User: The target is a helix-turn-helix protein from the Rhizobium/Agrobacterium group: MLSFQTLQIITSPSGEEMVVLSKKEFDALAARVEEYDEDADDIAVYDARKAELENQGDAGLMPLEVSQAILKGDSRLRAIRKYRGLSQVDLATASRTAQGHISDIEKSRRSLTDATAERLAAAMDVPAGWLKG

The starting antibody Fv, numbered sequentially along each chain: VH: EVQLQESGPSLVKPSQTLSLTCSVTGDSITDDSWSWIRKFPGNKLEYMGYISDSGGTLYHPSLKSRISITRDTSKNQYYLQLNSVTTEDTATYYCARDDMKYWGQGTSVTVSS VL: DIVLTQSPATLSVTPGDSVSLSCRASQSVDEALHWYQQKSHESPRLLIKYATDSISGIPSRFSGSGSGTDFTLSINSVETEDFGMYFCQQALFFPLTFGGGTKLEIK

Computed backbone of the complex, before any changes:
Amino acid sequence: MLSFQTLQIITSPSGEEMVVLSKKEFDALAARVEEYDEDADDIAVYDARKAELENQGDAGLMPLEVSQAILKGDSRLRAIRKYRGLSQVDLATASRTAQGHISDIEKSRRSLTDATAERLAAAMDVPAGWLKG
Amino acid sequence: EVQLQESGPSLVKPSQTLSLTCSVTGDSITDDSWSWIRKFPGNKLEYMGYISDSGGTLYHPSLKSRISITRDTSKNQYYLQLNSVTTEDTATYYCARDDMKYWGQGTSVTVSS
Amino acid sequence: DIVLTQSPATLSVTPGDSVSLSCRASQSVDEALHWYQQKSHESPRLLIKYATDSISGIPSRFSGSGSGTDFTLSINSVETEDFGMYFCQQALFFPLTFGGGTKLEIK
């Protein structure tokens, strides 16, 4: 995991944002890019999920922990539920939603309706937009 | 090839505890969630509750004070206990995988003095 | 709890007839409505999942429709093996609830 302790963002006169990081951090990043080809299948899966997350709108408003869980393969519902420390049974109880339906949503066997998203989000005390993306 | 079989007494006296066993073959009980359903005289079905793959339980609110669903993973069995039964608990009891695709044969339980 | 009202309570038909069984929910259950058949001395058998989804091994004469509060199970050209009880069950809210059933019997 690469950490950017010295990351700075500056804005050019044309309004373009640029990133400033140490040469040490840049060289570490470049070295990691060169290693990447050896695990291409895992990387392709990660890149596809990252692109999907970026295209869905509200991803930038979620905590980093949630976004990282989604990138690692969790559905939005599962990532948010685990972030709140809730089991499926806990969420079923708090939301009065059938646990089998929660499981179906988490495993992508059923889509999440707006009404169900509102109910689950309220039970988890999160914005409904986190589930709707 | 998943198979479930209920076992237990067919007659229980009022105020006693009803105890039933569901024996599962063709699936591991730690890989799925498992439920108990009962059918009253007059063809009314009631979902009683379930035990999840992780061992968590969820019960019908009307039964919550009297019901317990447990499991023994080494025997691949799960259990129903229903305390303080009355004649209104007379029913056919079914175990089922919680996706409702596989059911036991059902066992008839009469609560009578 | 979500109340499911099935109608009619009994439906008498001749083999070869086509029939529709109704299930009405006390509030919207989206598409999360399942249909079961139970013949005498047998366990319930899942026929239709999520209002319209077919189940492997179930004859194609069984189909489901509806969403929200009003649902229909249709049986095209009833066969003698189809007589028995039919139940709907909502799968959105806990506790899961069943309808009172429709008895399909020979006329």

Model: All structures and binding changes here are computed predictions, not lab measurements.

User: The first step changes heavy-chain tyrosine 50 to methionine, serine 52 to asparagine and threonine 57 to alanine. Tyr50 packs against target Val89 and Gln99, and the others graze Val89. Before I order this, does it hurt binding?

Model: No, it is predicted to help, and becomes the running best. Met50 keeps only the Gln99 packing, Asn52 brushes both target residues, and Ala57 still grazes Val89. Flexible methionine may fit better, though no mutation is isolated.

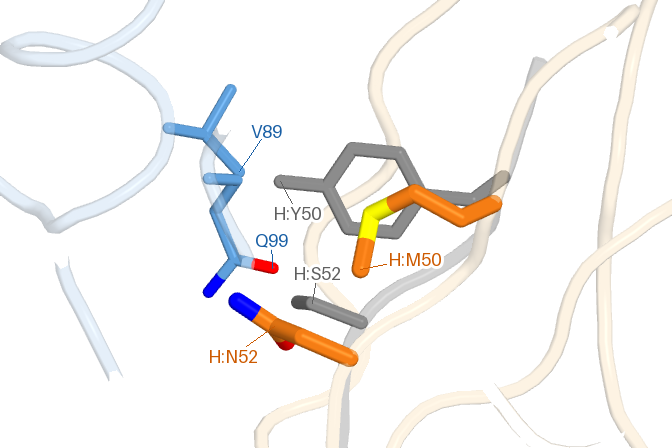
Heavy-chain tyrosine 50 to methionine and serine 52 to asparagine, with old side chains gray, new ones orange, and target Val89 and Gln99 blue. Throughout, dashed lines are the polar contacts of just the one model drawn; a bond that most other predictions lack is treated as absent in the text.

User: Next come heavy-chain methionine 50 to threonine and aspartate 98 to leucine, with light-chain aspartate 30 to glycine. On the target, they respectively pack on Gln99, graze Gly100 and hydrogen-bond to Thr113. Would this bind less well than the running best?

Model: Yes, the prediction is weaker, in a different pose. Leu98 packs against target Gln99 and Gly100, but Thr50 only skims Val89 and Gly30 has no steady contact. Shortening those two side chains probably costs more than leucine adds.

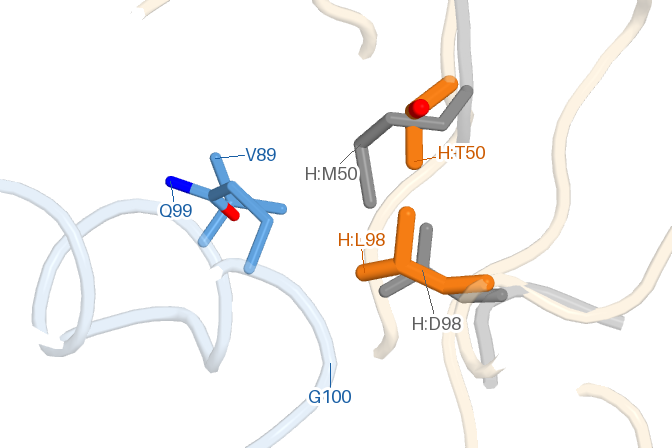
Heavy-chain aspartate 98 to leucine and methionine 50 to threonine near target Val89, Gln99 and Gly100, with the old binder overlaid on the new pose.

User: What do heavy-chain methionine 50 to isoleucine, light-chain tyrosine 50 to leucine and light-chain phenylalanine 93 to leucine do to affinity? Met50 rests on target Gln99 and Phe93 on Arg119. Tyr50 hydrogen-bonds to target His101 and Asp104 and packs against His101 and Arg110.

Model: They sharply lower predicted affinity. Ile50 hardly reaches Gln99, while Leu93 still meets Arg119. Leu50 keeps only the Arg110 packing, so losing tyrosine's hydrogen-bonding hydroxyl is a likely cause.

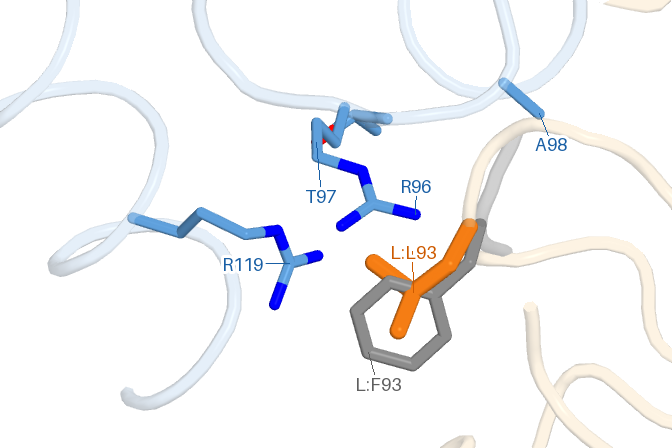
Light-chain phenylalanine 93 to leucine near target Arg96 and Arg119.

User: Consider heavy-chain glycine 56 to aspartate and leucine 58 to valine, with light-chain leucine 92 to valine. Gly56 grazes target Val89 and Leu58 packs against it. Leu92 lies against target His101 and shares a backbone hydrogen bond with Ala98. Does binding suffer?

Model: Yes, badly, in the prediction. The new residues keep those contacts, but heavy-chain Met50 loses target Gln99 and light-chain Tyr50 loses His101, suggesting an indirect disturbance.

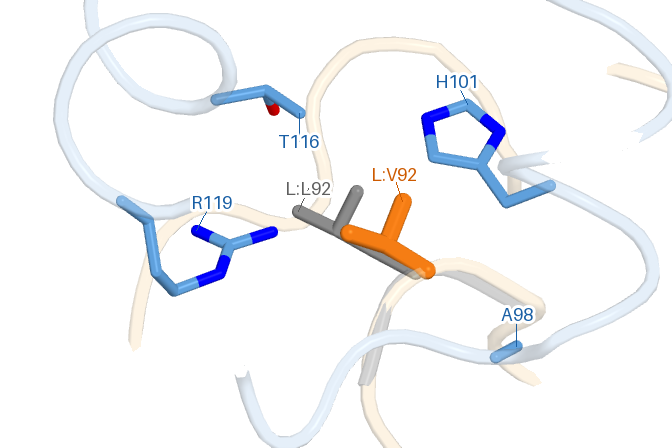
Light-chain leucine 92 to valine near target Ala98 and His101.

User: Take light-chain tyrosine 50 to aspartate, leucine 92 to tryptophan and phenylalanine 93 to glutamine. The originals contact target Ala98, His101, Asp104, Arg110 and Arg119. Would this bind less well?

Model: Yes, far less well, with no reliable predicted pose. Aspartate might repel target Asp104, and tryptophan might crowd His101.

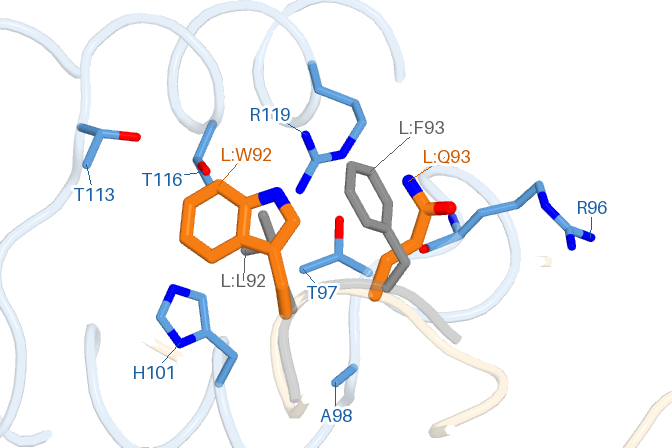
Light-chain leucine 92 to tryptophan and phenylalanine 93 to glutamine, overlaid on the earlier pose near target His101 and Arg119.

User: How does affinity respond to heavy-chain leucine 58 to glutamate and methionine 100 to glycine, with light-chain leucine 96 to proline? Leu58 covers target Val89, Met100 has no steady contact, and Leu96 brushes target Ala98.

Model: Predicted affinity falls steeply. Gly100 stays out of contact and Pro96 still brushes Ala98, but Glu58 trades Val89 for glancing contacts nearby. Charge probably suits that hydrophobic spot poorly, and proline may distort its loop.

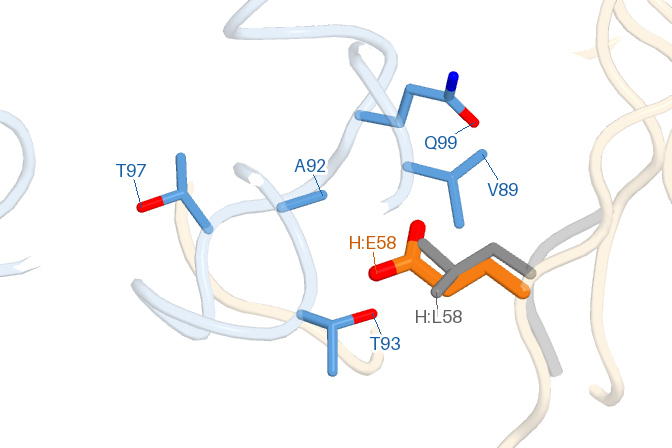
Heavy-chain leucine 58 to glutamate near target Val89, Ala92 and Gln99.

User: Before I order light-chain tyrosine 50 to lysine and leucine 96 to isoleucine, do they hurt binding? Tyr50 engages target His101, Asp104 and Arg110, and Leu96 skims Ala98.

Model: Yes, modelled binding suffers greatly. Ile96 packs against Ala98 and Lys50 hydrogen-bonds to the target's Arg109 backbone, but tyrosine's bonds vanish, as does light-chain Asp53's salt bridge to Arg110. Lysine's positive charge beside Arg110 probably adds to the cost.

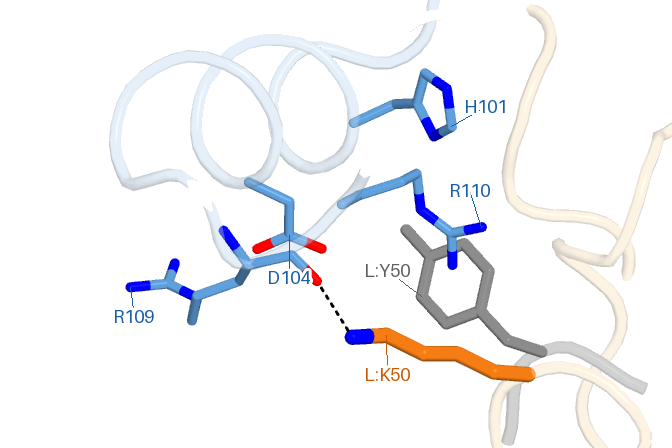
Light-chain tyrosine 50 to lysine near target His101, Asp104, Arg109 and Arg110.

User: Would heavy-chain serine 33 to alanine with light-chain aspartate 30 to glutamate bind less well? Ser33 grazes target Gln99, and Asp30 hydrogen-bonds to Thr113.

Model: No, it is expected to bind better and becomes the running best. Ala33 still grazes Gln99. Glu30 packs against target Thr113 and hydrogen-bonds to both Thr113 and Thr116. Its extra reach plausibly helps, though alanine may contribute.

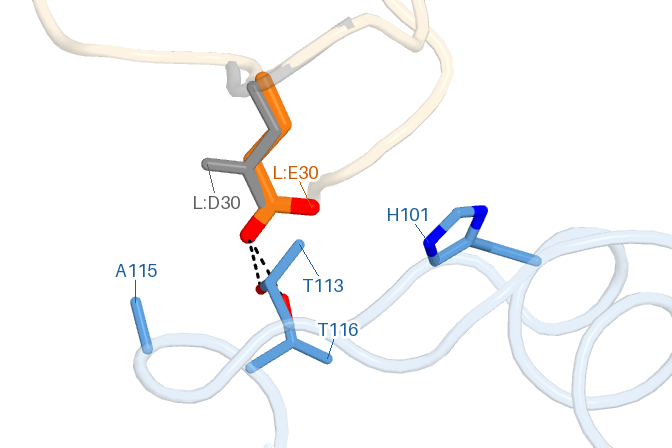
Light-chain aspartate 30 to glutamate near target Thr113 and Thr116.

User: What about heavy-chain methionine 50 to histidine and glycine 56 to methionine, with light-chain leucine 92 to histidine? Met50 touches target Gln99, Gly56 skims Val89, and Leu92 meets Ala98 and His101.

Model: Predicted affinity drops heavily, and no dependable pose emerges. Polar rings may fit poorly where flexible hydrophobic side chains packed.

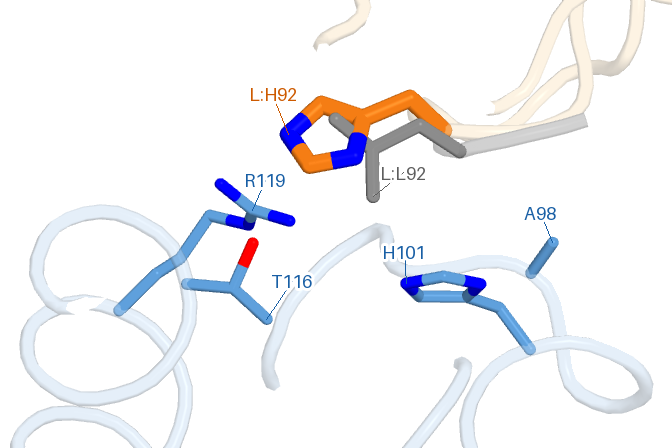
Light-chain leucine 92 to histidine, overlaid on the earlier pose near target Ala98 and His101.

User: Do heavy-chain serine 54 to glutamate and methionine 100 to glycine, with light-chain alanine 91 to valine, hurt binding? Only Ala91 has steady contacts, brushing target Ala98 and His101.

Model: No, they help in the prediction, giving a new running best. Their own contacts are unchanged, while light-chain Leu96 now packs against Ala98 and light-chain Asp1 loses a salt bridge to target Arg96. These contacts don't clearly explain the gain.

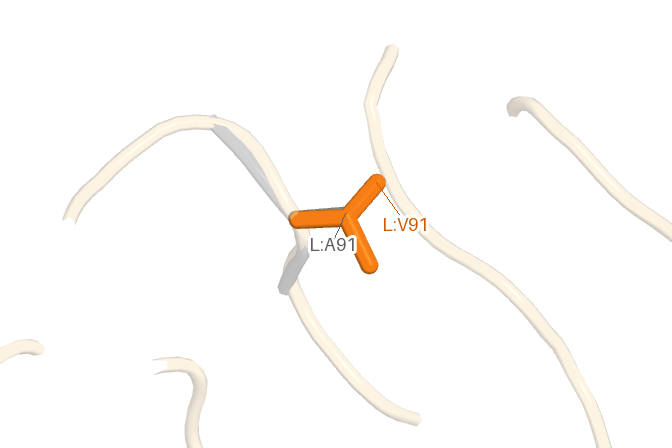
Light-chain alanine 91 to valine, with no target residue close enough to draw.

User: Would light-chain glutamate 30 to threonine with phenylalanine 93 to methionine bind less well? Glu30 bonds to target Thr113 and Thr116, and Phe93 rests on Arg119.

Model: Yes, predicted binding is much weaker, without a trustworthy pose. Threonine may be too short to span both partners, though methionine could share the blame.

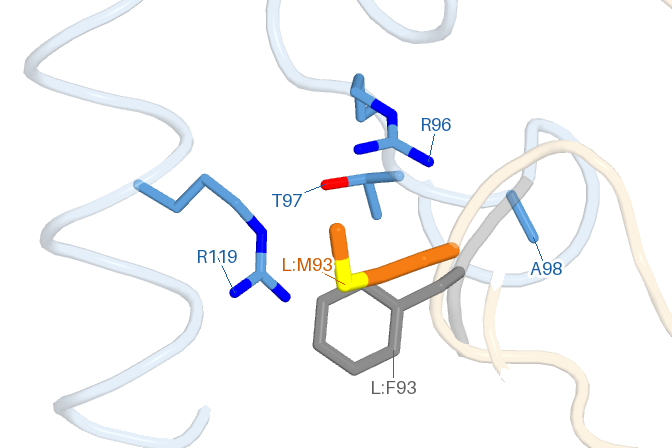
Light-chain phenylalanine 93 to methionine near target Arg96 and Arg119.

User: What do heavy-chain alanine 33 to methionine and methionine 50 to leucine, with light-chain aspartate 53 to serine, do to affinity? Ala33 grazes target Gln99, Met50 packs against it, and Asp53 forms a salt bridge with Arg110.

Model: They lower computed affinity. Met33 takes over the Gln99 packing as Leu50 recedes, and Ser53 merely brushes Arg110. The lost charge pairing probably matters.

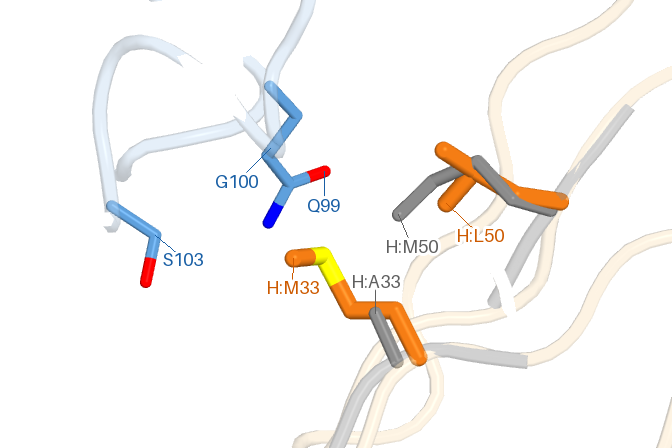
Heavy-chain alanine 33 to methionine and methionine 50 to leucine near target Gln99 and Gly100.

User: Before I order light-chain tyrosine 50 to valine, phenylalanine 93 to glutamine and leucine 96 to methionine, do they hurt? Tyr50 engages target His101, Asp104 and Arg110, Phe93 meets Arg119, and Leu96 meets Ala98.

Model: Yes, predicted binding suffers. Gln93 and Met96 preserve their packing, and target Arg96 gains contacts, but Val50 retains only Arg110. The missing tyrosine hydrogen bonds again look costly.

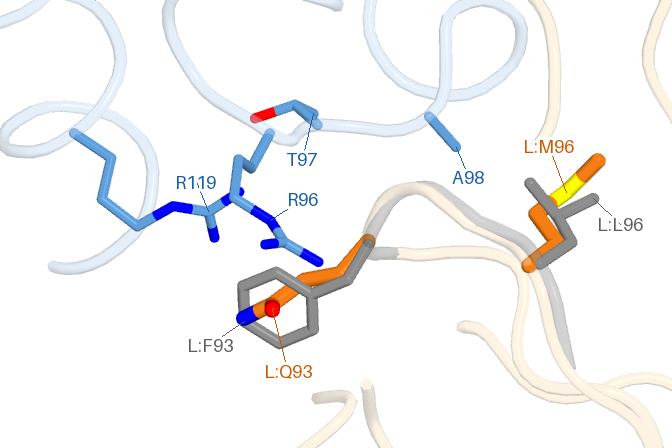
Light-chain phenylalanine 93 to glutamine and leucine 96 to methionine near target Ala98 and Arg119.

User: Would heavy-chain methionine 50 to leucine with light-chain leucine 96 to phenylalanine bind less well? The originals pack against target Gln99 and Ala98, respectively.

Model: Yes, far less well by prediction, with no convincing pose. Leucine may hold Gln99 poorly, and the ring may be too bulky beside Ala98.

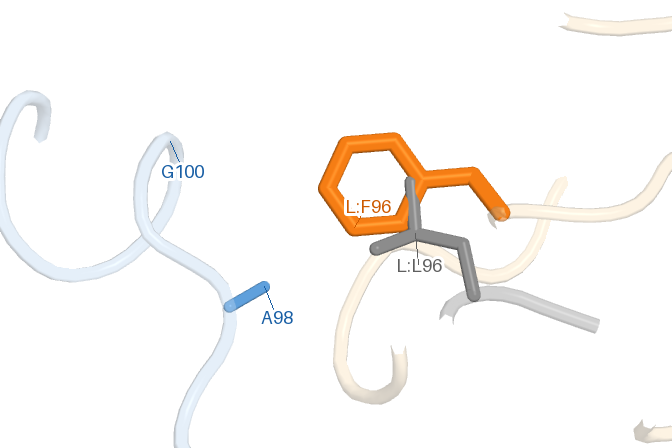
Light-chain leucine 96 to phenylalanine near target Ala98 and Gly100.

User: How does affinity change with light-chain tyrosine 50 to valine, aspartate 53 to arginine and leucine 92 to glutamate? Tyr50 contacts target His101, Asp104 and Arg110, Asp53 pairs with Arg110, and Leu92 meets Ala98 and His101.

Model: Modelled affinity falls sharply, and the pose shifts. Glu92 gains hydrogen bonds to target His101 and Thr116 and a salt bridge to Arg119. That apparently cannot offset Val50 keeping only Arg110 and Arg53 losing contact, perhaps through charge repulsion.

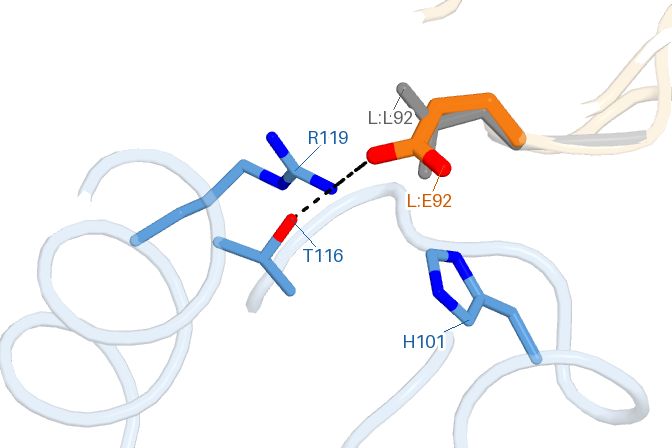
Light-chain leucine 92 to glutamate near target His101, Thr116 and Arg119, with the old binder overlaid on the new pose.

User: Do light-chain lysine 49 to glycine, phenylalanine 93 to leucine and phenylalanine 94 to leucine hurt binding? Lys49 sits near the like-charged target Arg110, Phe93 rests on Arg119, and Phe94 shares a backbone hydrogen bond with Arg96.

Model: No, they are predicted to be essentially neutral, so the running best stays. Gly49 removes the like-charge contact and Leu93 keeps Arg119. Leu94 keeps the backbone bond and packs against target Ala92, Arg96, Thr97 and Ala98, but light-chain Leu96 loses its Ala98 packing. Gains and losses may cancel.

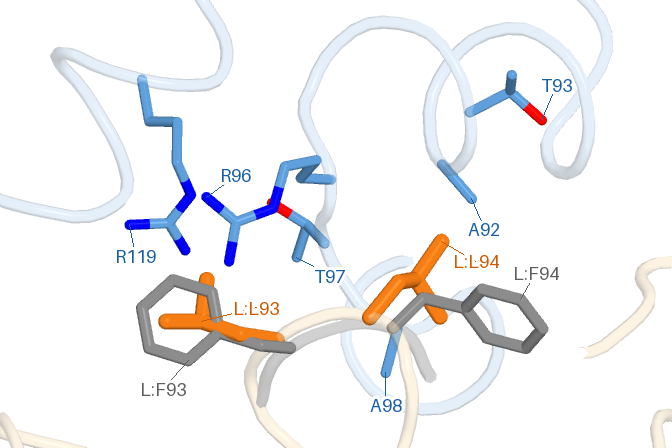
Light-chain phenylalanine 94 to leucine and phenylalanine 93 to leucine near target Arg96, Ala98 and Arg119.

User: Which design is best overall?

Model: The one combining steps 1, 8 and 10, predicted to bind far better than the start: VH: EVQLQESGPSLVKPSQTLSLTCSVTGDSITDDAWSWIRKFPGNKLEYMGMINDEGGALYHPSLKSRISITRDTSKNQYYLQLNSVTTEDTATYYCARDDGKYWGQGTSVTVSS VL: DIVLTQSPATLSVTPGDSVSLSCRASQSVEEALHWYQQKSHESPRLLIKYATDSISGIPSRFSGSGSGTDFTLSINSVETEDFGMYFCQQVLFFPLTFGGGTKLEIK

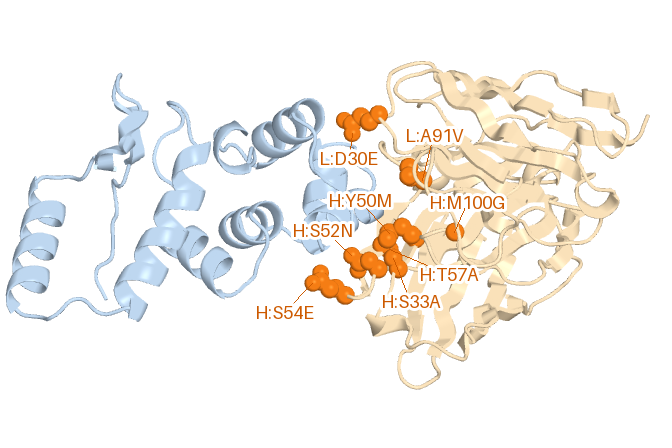
The final complex, target pale blue and binder pale orange, with changed side chains as orange spheres.

User: What does this target want from a binder?

Model: The predictions favor light-chain Tyr50 bonding to target His101 and Asp104, acidic light-chain Asp53 facing Arg110, and the long light-chain Glu30 reaching Thr113 and Thr116. They favor hydrophobic packing from heavy-chain Met50 on target Gln99, heavy-chain Leu58 on Val89, and light-chain Leu92 and Leu96 on His101 and Ala98. Light-chain positions 92 and 94 supply backbone bonds to target Ala98 and Arg96, and leucine appears tolerable at 93 and 94.

Since mutations always come in groups, individual effects are inferred. The predictions argue against replacing light-chain Tyr50 or heavy-chain Met50, shortening light-chain position 30, adding positive charge near target Arg110, or putting rings at light-chain positions 92 and 96.